Q: How can a nanobody complement a site that mixes exposed backbone, nonpolar side chains and charges of both signs? The target is multifunctional methyltransferase subunit TRM112-like protein.

Target sequence: MKLLTHNMMTSKCIKGVNVGFPLGIVAQETKEVSVDFNPEFVSRMIPKLDWDALYQAAESLGCAADLPKSLAPNYEHDQDFLKQAHHALFEVEVISGDLVCPETGRKFPITNGIPNMLLNEDEV

Starting nanobody: EVQLQASGGGLVQAGGSLRLSCAASGSLSRFDILAWYRQSPGKERELVAKSVVSYTIYADSVKGRFTISNDAAKNTVDLQMNSLKPEDTAVYYCNALRGPSSDGSDKLYDVWGQGTQVTVSS

Backbone model:
Amino acid sequence: MKLLTHNMMTSKCIKGVNVGFPLGIVAQETKEVSVDFNPEFVSRMIPKLDWDALYQAAESLGCAADLPKSLAPNYEHDQDFLKQAHHALFEVEVISGDLVCPETGRKFPITNGIPNMLLNEDEV
Amino acid sequence: EVQLQASGGGLVQAGGSLRLSCAASGSLSRFDILAWYRQSPGKERELVAKSVVSYTIYADSVKGRFTISNDAAKNTVDLQMNSLKPEDTAVYYCNALRGPSSDGSDKLYDVWGQGTQVTVSS
């Protein structure tokens, strides 16, 4: 699971859940991978993110050392910032662990980098 | 069966500090969500701070002044309260929650501590 994917996921599909974002991360295995840097794509992606959720997720994985806690004005012209954002979004993968609903604590397993977001019949 | 014991409440002057501590009879590492709530007279119980495994959430009214932390050595969840204001006067409750697993092997387990009174005088 990439942190971009984490930033887009919710557990609001659970019956009675009002706040399902961001999901907690329990990482058992993580990997860093190389992904070709596209600064224009990263720049367009950032306004669609919850930046605080991305920062906290990266921090929890030990991958936030160079990531700014808040967005600076004119970040779209800062190549070093865009590279740091690219690394956090695309180059850190959670291979195994769990995602955790912030309201109910319901766990969603991550296996081979894929979160299982399927619900049981009594949960819908 | 886990029991929670909250302590550290008391009377303090405005601008002062208190540290609340919630001791558990079993390992707090078994829980997914640790939280502090408070209730003022005539108001509903409100979230103060929540630790969701990998991140923390604070009520806007306490952000920058309060810090939730987990002390693994003492097996406690603590609330450091700085720059206290009269509006922080409330009964404070700790909460620990273990959520259900996807396969149903782990069940929902929700535990509340008894409240501790915090009174902030002007």
């Amino acid at each position: 699971m990439k942190l971009l994917t984490h930033n887009m996921m919710t557990s609001k599909c659970i019956k009675g859940v009002n706040v399902g974002f961001p999901l907690g991360i329990v990482a058992q295995e993580t990997k860093e991978v190389s992904v070709d840097f596209n600064p224009e794509f990263v720049s367009r992606m950032i306004p669609k993110l919850d930046w605080d959720a991305l920062y906290q997720a990266a921090e929890s994985l030990g991958c936030a050392a160079d990531l700014p806690k808040s967005l600076a004005p004119n970040y779209e012209h800062d190549q070093d910032f865009l590279k740091q954002a690219h690394h956090a979004l695309f180059e850190v993968e959670v291979i195994s662990g769990d995602l955790v609903c912030p309201e109910t604590g319901r766990k969603f397993p991550i296996t081979n980098g894929i979160p299982n977001m399927l619900l049981n019949e009594d949960e819908v | 069966e886990v029991q929670l014991q909250a302590s550290g409440g008391g009377l303090v002057q405005a601008g002062g500090s208190l540290r609340l501590s919630c001791a558990a009879s079993g390992s707090l590492s078994r829980f997914d969500i640790l939280a502090w709530y408070r209730q003022s007279p005539g108001k509903e119980r409100e979230l103060v701070a929540k630790s969701v495994v990998s991140y923390t959430i604070y009520a806007d009214s306490v952000k920058g002044r309060f810090t939730i932390s987990n002390d693994a050595a003492k097996n406690t969840v603590d609330l450091q309260m700085n720059s206290l204001k009269p509006e922080d006067t409330a009964v404070y409750y700790c909460n620990a929650l273990r959520g259900p697993s996807s396969d149903g092997s782990d069940k929902l387990y929700d535990v509340w501590g008894q409240g501790t009174q915090v009174t902030v005088s002007s």

A: The starting model meets it with all three binding loops, CDR1, CDR2 and CDR3. Every structure and effect on binding here is computed, not measured. Numbering is sequential along each chain, and all mutations are in the nanobody.

Q: Do isoleucine 33 to methionine, tyrosine 55 to methionine, threonine 56 to proline and proline 100 to alanine weaken or strengthen binding?

A: They greatly weaken predicted binding. The nanobody docks differently: Met33 leaves target Pro102 for Met8, Met55 leaves target Pro22 for Cys13 and Met117, and position 100 loses its backbone hydrogen bond to target Lys107.

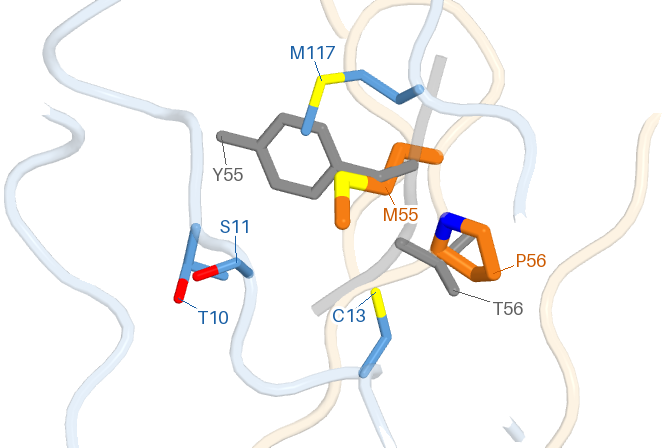
Tyrosine 55 to methionine and threonine 56 to proline near target Cys13 and Met117, with the old binder overlaid on the new pose (old side chains gray, new orange, target blue). These views use one predicted model apiece and draw its polar contacts as dashes; the description keeps to bonds found in a majority of the models.

Q: How do arginine 30 to serine, proline 100 to arginine, glycine 104 to arginine and leucine 108 to proline change affinity?

A: They raise predicted affinity, making this variant the running best. In CDR3, Arg100 keeps the backbone bond to target Lys107 and adds salt bridges to target Asp122 and Glu123. These plausibly outweigh repulsion from nearby target Arg106, though no mutation is isolated. Arg104 grazes target Asn120, while Ser30 and Pro108 make no lasting contact.

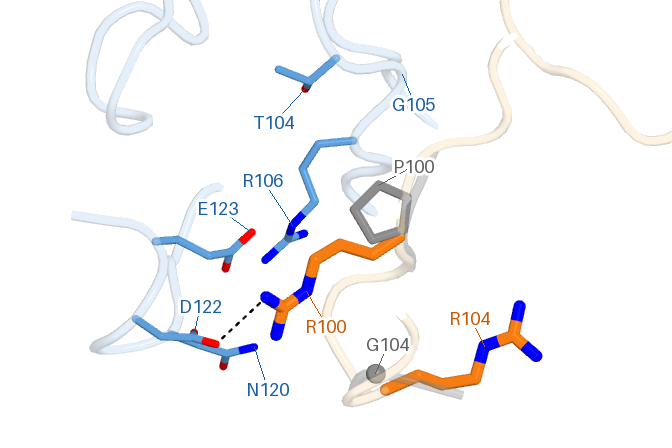
Proline 100 to arginine and glycine 104 to arginine near target Arg106, Asn120, Asp122 and Glu123.

Q: Do isoleucine 33 to methionine, serine 54 to leucine, leucine 97 to lysine and glycine 99 to phenylalanine give stronger binding than the running best?

A: No, predicted binding weakens sharply, with no reliable pose. Gly99's backbone bonds to target Lys107, where a ring may not fit, and lysine may suit Leu97's spot against target Thr104 poorly.

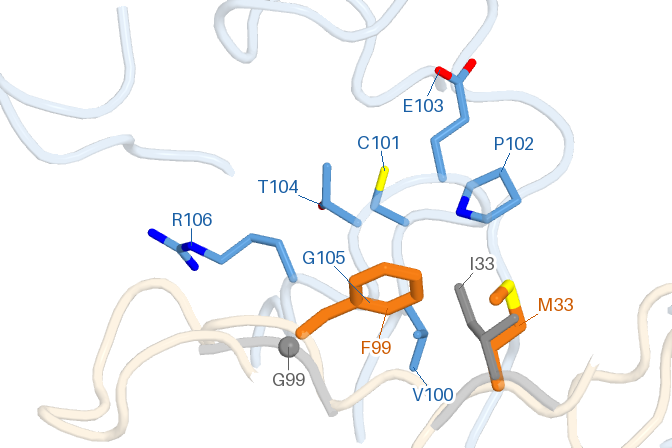
Glycine 99 to phenylalanine and isoleucine 33 to methionine, overlaid on the earlier pose near target Pro102 and Arg106.

Q: Do isoleucine 33 to valine, threonine 56 to isoleucine, leucine 97 to valine and serine 101 to alanine weaken or strengthen binding?

A: They greatly weaken modelled binding. CDR1's Ile33 lies against target Pro102, Glu103 and Gly105, but the shorter valine reaches only Pro102, suggesting looser packing. Val97 still meets target Thr104.

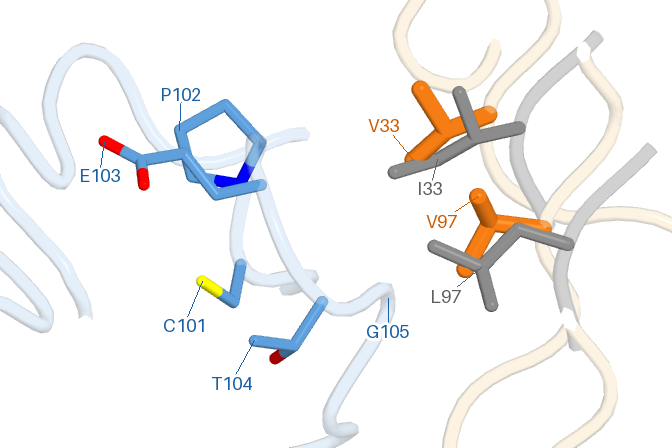
Isoleucine 33 to valine and leucine 97 to valine near target Pro102 and Thr104.

Q: How does serine 101 to glycine change affinity?

A: It raises predicted affinity and joins the running best. Serine only brushes the target, whereas Gly101 forms a backbone hydrogen bond to target Arg106, against which the nanobody's Arg100 now packs. Glycine's flexibility probably lets CDR3 settle closer.

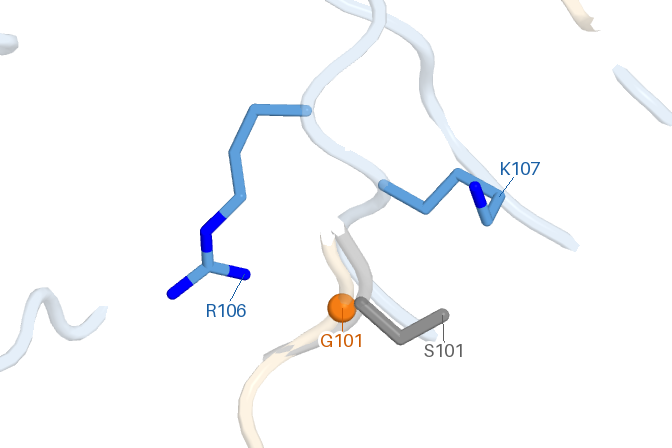
Serine 101 to glycine near target Arg106 and Lys107.

Q: Do serine 54 to threonine, serine 102 to glycine, aspartate 103 to isoleucine and arginine 104 to tryptophan bring stronger binding?

A: No, predicted binding is far weaker. The pose shifts, position 54 loses its hydrogen bond to target Ile25, and position 102 loses those to target Arg106 and Asn120.

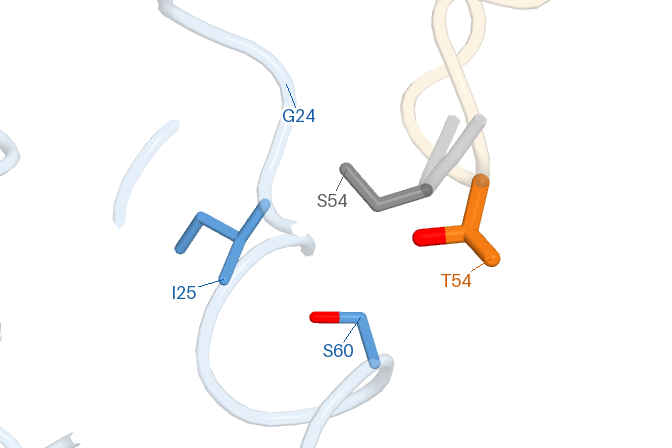
Serine 54 to threonine near target Ile25 and Ser60.

Q: Do isoleucine 33 to tryptophan, tyrosine 55 to methionine, arginine 100 to tryptophan and arginine 104 to histidine weaken or strengthen binding?

A: They severely weaken computed binding, leaving the placement uncertain. Trp100 cannot form arginine's salt bridges, and Trp33 may crowd target Pro102.

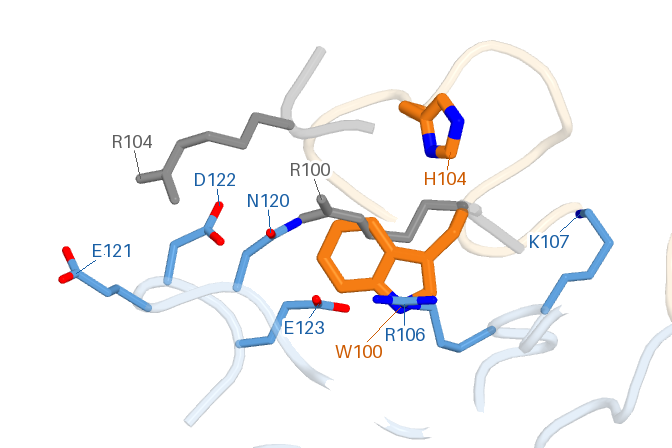
Arginine 100 to tryptophan and arginine 104 to histidine, overlaid on the earlier pose near target Asn120, Asp122 and Glu123.

Q: How do serine 54 to arginine, tyrosine 55 to arginine, glycine 99 to leucine and serine 102 to threonine change affinity?

A: Predicted affinity falls steeply, and no dependable pose emerges. Adjacent arginines in CDR2 may suit the uncharged surface at target Pro22 and Ile25 poorly.

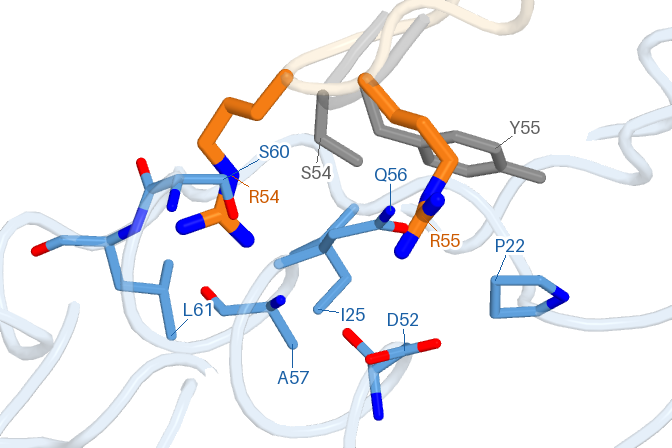
Serine 54 to arginine and tyrosine 55 to arginine, overlaid on the earlier pose near target Pro22 and Ile25.

Q: Does serine 54 to glutamine bind more strongly than the running best?

A: No, predicted binding weakens. Glutamine keeps the bond to target Ile25's backbone and adds another to Leu23's, but Tyr55 loses its packing against target Gly24. The longer side chain may unsettle its neighbor.

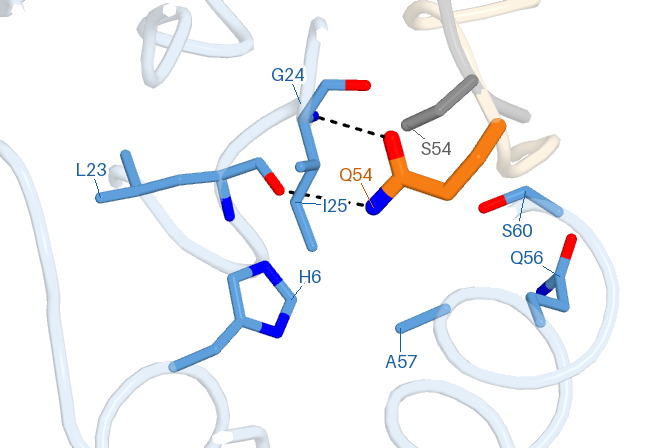
Serine 54 to glutamine near target Leu23, Gly24 and Ile25.

Q: Do aspartate 32 to tryptophan, serine 54 to glutamine, arginine 98 to tyrosine and glycine 99 to glutamate weaken or strengthen binding?

A: They greatly weaken predicted binding. The nanobody shifts, and packing replaces both Asp32's salt bridge and Gly99's backbone bond to target Lys107, apparently a poor exchange.

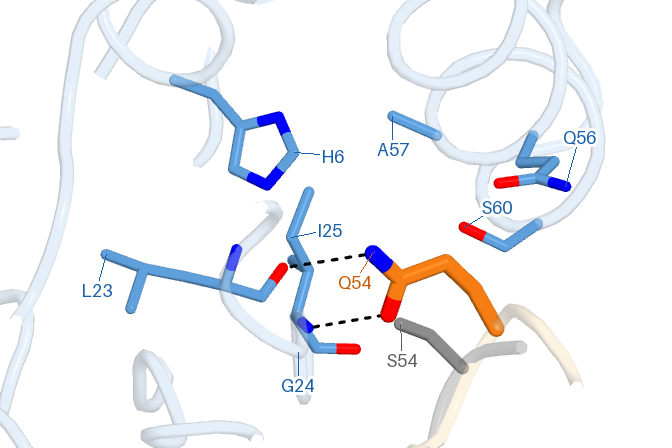
Serine 54 to glutamine near target Gly24, Gln56 and Ser60.

Q: How do valine 52 to serine, leucine 97 to glutamine, glycine 99 to glutamate and serine 102 to asparagine change affinity?

A: Modelled affinity drops sharply, without a trustworthy pose. Val52 and Leu97 rest on target Pro102 and Thr104 respectively, where polar replacements may be costly to bury.

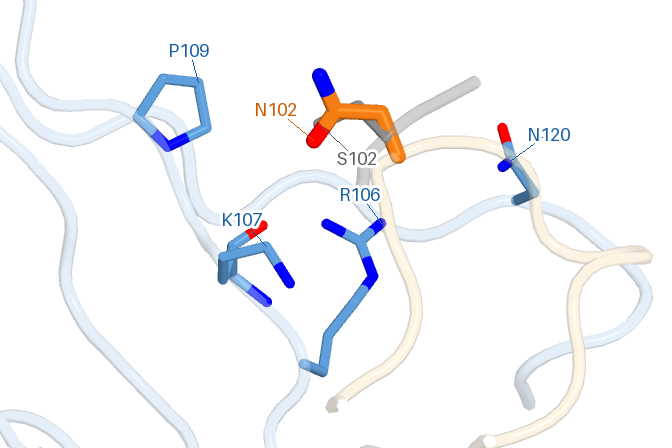
Serine 102 to asparagine, overlaid on the earlier pose near target Arg106 and Asn120.

Q: Do aspartate 32 to asparagine, arginine 100 to tyrosine, glycine 101 to proline and serine 102 to tyrosine bring stronger binding?

A: No, predicted binding is much weaker. Neutral residues at 32 and 100 give up the salt bridges, and Pro101 lacks glycine's bond to target Arg106. Tyr102's new bond to target Asn116 apparently cannot compensate.

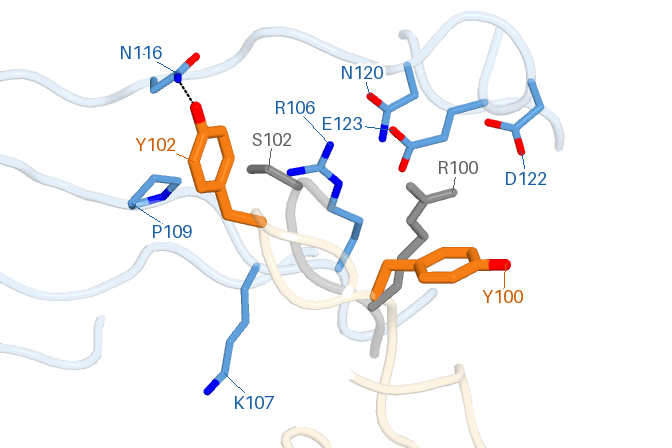
Arginine 100 to tyrosine and serine 102 to tyrosine near target Lys107, Pro109 and Asn116.

Q: Do leucine 97 to isoleucine, arginine 98 to tyrosine, glycine 101 to serine and serine 102 to lysine weaken or strengthen binding?

A: They weaken predicted binding. Positions 101 and 102 lose their hydrogen bonds to target Arg106, and Ile97 only skims target Thr104. This fits the earlier preference for Gly101.

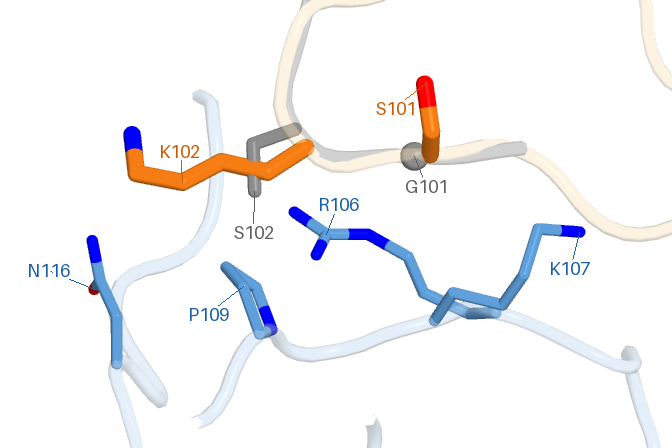
Serine 102 to lysine and glycine 101 to serine near target Arg106 and Pro109.

Q: How does tyrosine 55 to aspartate change affinity?

A: It greatly lowers predicted affinity and leaves the docking unresolved. Tyrosine lies against target Pro22, Gly24 and Gln56 and hydrogen-bonds to Pro22's backbone. A short, charged carboxylate probably replaces neither the ring's surface nor its hydroxyl donor.

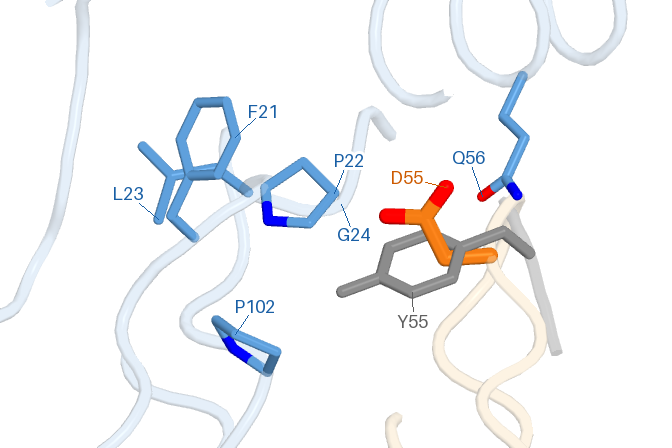
Tyrosine 55 to aspartate near target Pro22, Gly24 and Gln56.

Q: Does isoleucine 33 to threonine bring stronger binding?

A: No, computed binding is far weaker. Smaller and more polar, threonine hardly reaches target Pro102. Arg100's bridge to target Glu123 and Gly101's bond to target Arg106 also disappear, suggesting that Ile33 helps position CDR3.

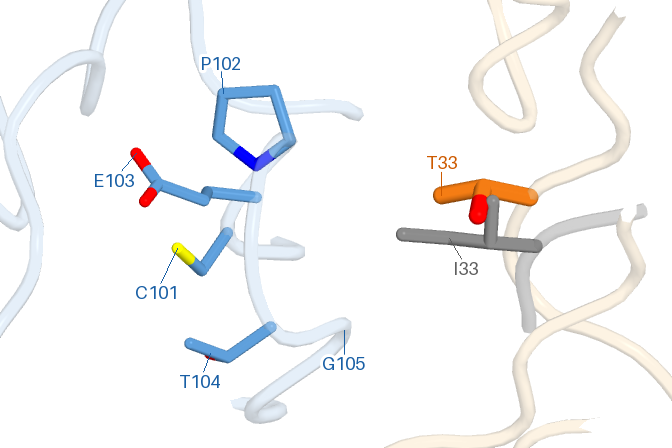
Isoleucine 33 to threonine near target Pro102, Glu103 and Gly105.

Q: Do tyrosine 55 to histidine, leucine 97 to methionine, glycine 99 to aspartate and serine 102 to threonine weaken or strengthen binding?

A: They sharply weaken predicted binding, with no credible pose to explain why. Histidine may lack tyrosine's reach toward target Pro22, and Asp99 may disturb the backbone bond to target Lys107.

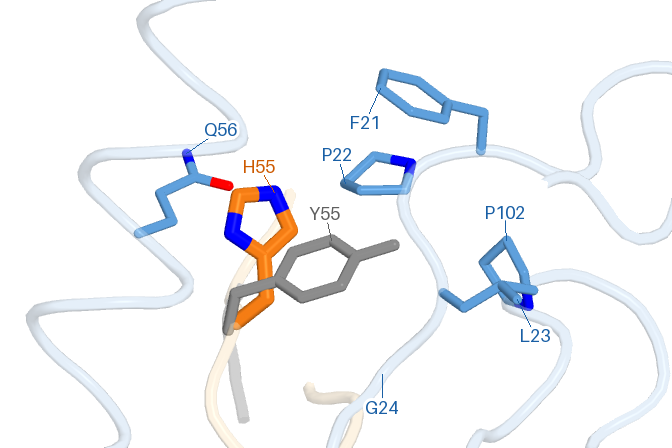
Tyrosine 55 to histidine, overlaid on the earlier pose near target Pro22 and Gly24.

Q: How do isoleucine 33 to serine, serine 54 to tyrosine, leucine 97 to isoleucine and glycine 101 to aspartate change affinity?

A: Expected affinity falls greatly, and the pose is uncertain. Ser33 probably sacrifices packing, as threonine does, while Tyr54 may be too bulky beside target Ile25.

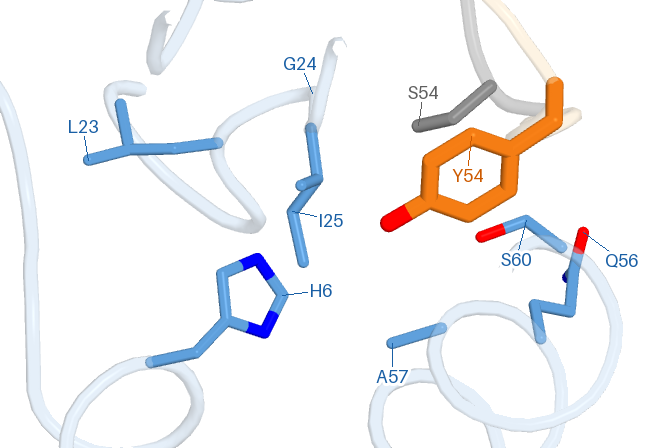
Serine 54 to tyrosine near target Ile25 and Ser60.

Q: Which design is best overall?

A: The one combining arginine 30 to serine, proline 100 to arginine, serine 101 to glycine, glycine 104 to arginine and leucine 108 to proline. Its interface is confidently modelled, and its predicted binding is far better than the starting nanobody's.

Final sequence: EVQLQASGGGLVQAGGSLRLSCAASGSLSSFDILAWYRQSPGKERELVAKSVVSYTIYADSVKGRFTISNDAAKNTVDLQMNSLKPEDTAVYYCNALRGRGSDRSDKPYDVWGQGTQVTVSS

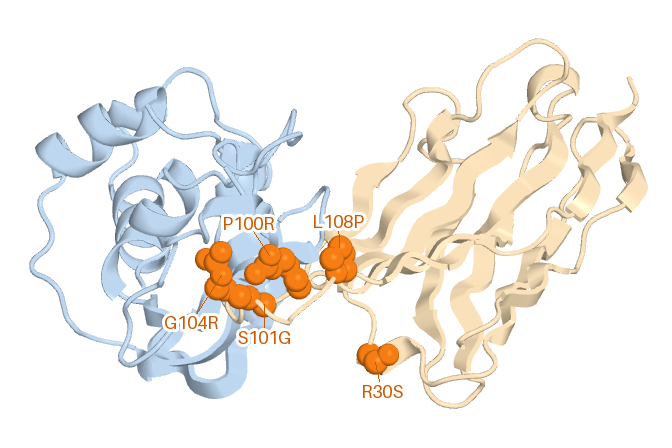
The final complex, with the target pale blue, the nanobody pale orange and mutated side chains as orange spheres.

Q: What does this target want from a binder?

A: The predictions favor close packing beside paired charges. Nonpolar Ile33 and Val52 cover target Pro102, Leu97 meets target Thr104, and small Ser54 and aromatic Tyr55 bond to the target's backbone. Acidic Asp32 pairs with target Lys107, and basic Arg100 with target Asp122 and Glu123. Compact Gly99, Gly101 and Ser102 let CDR3 hydrogen-bond along target Arg106 and Lys107.

Single mutations support the choices at 33, 54, 55 and 101; the rest are inferred from contacts and combined mutations. The predictions disfavor shrinking Ile33, replacing Tyr55, enlarging Ser54 or those glycines, and removing the salt bridges.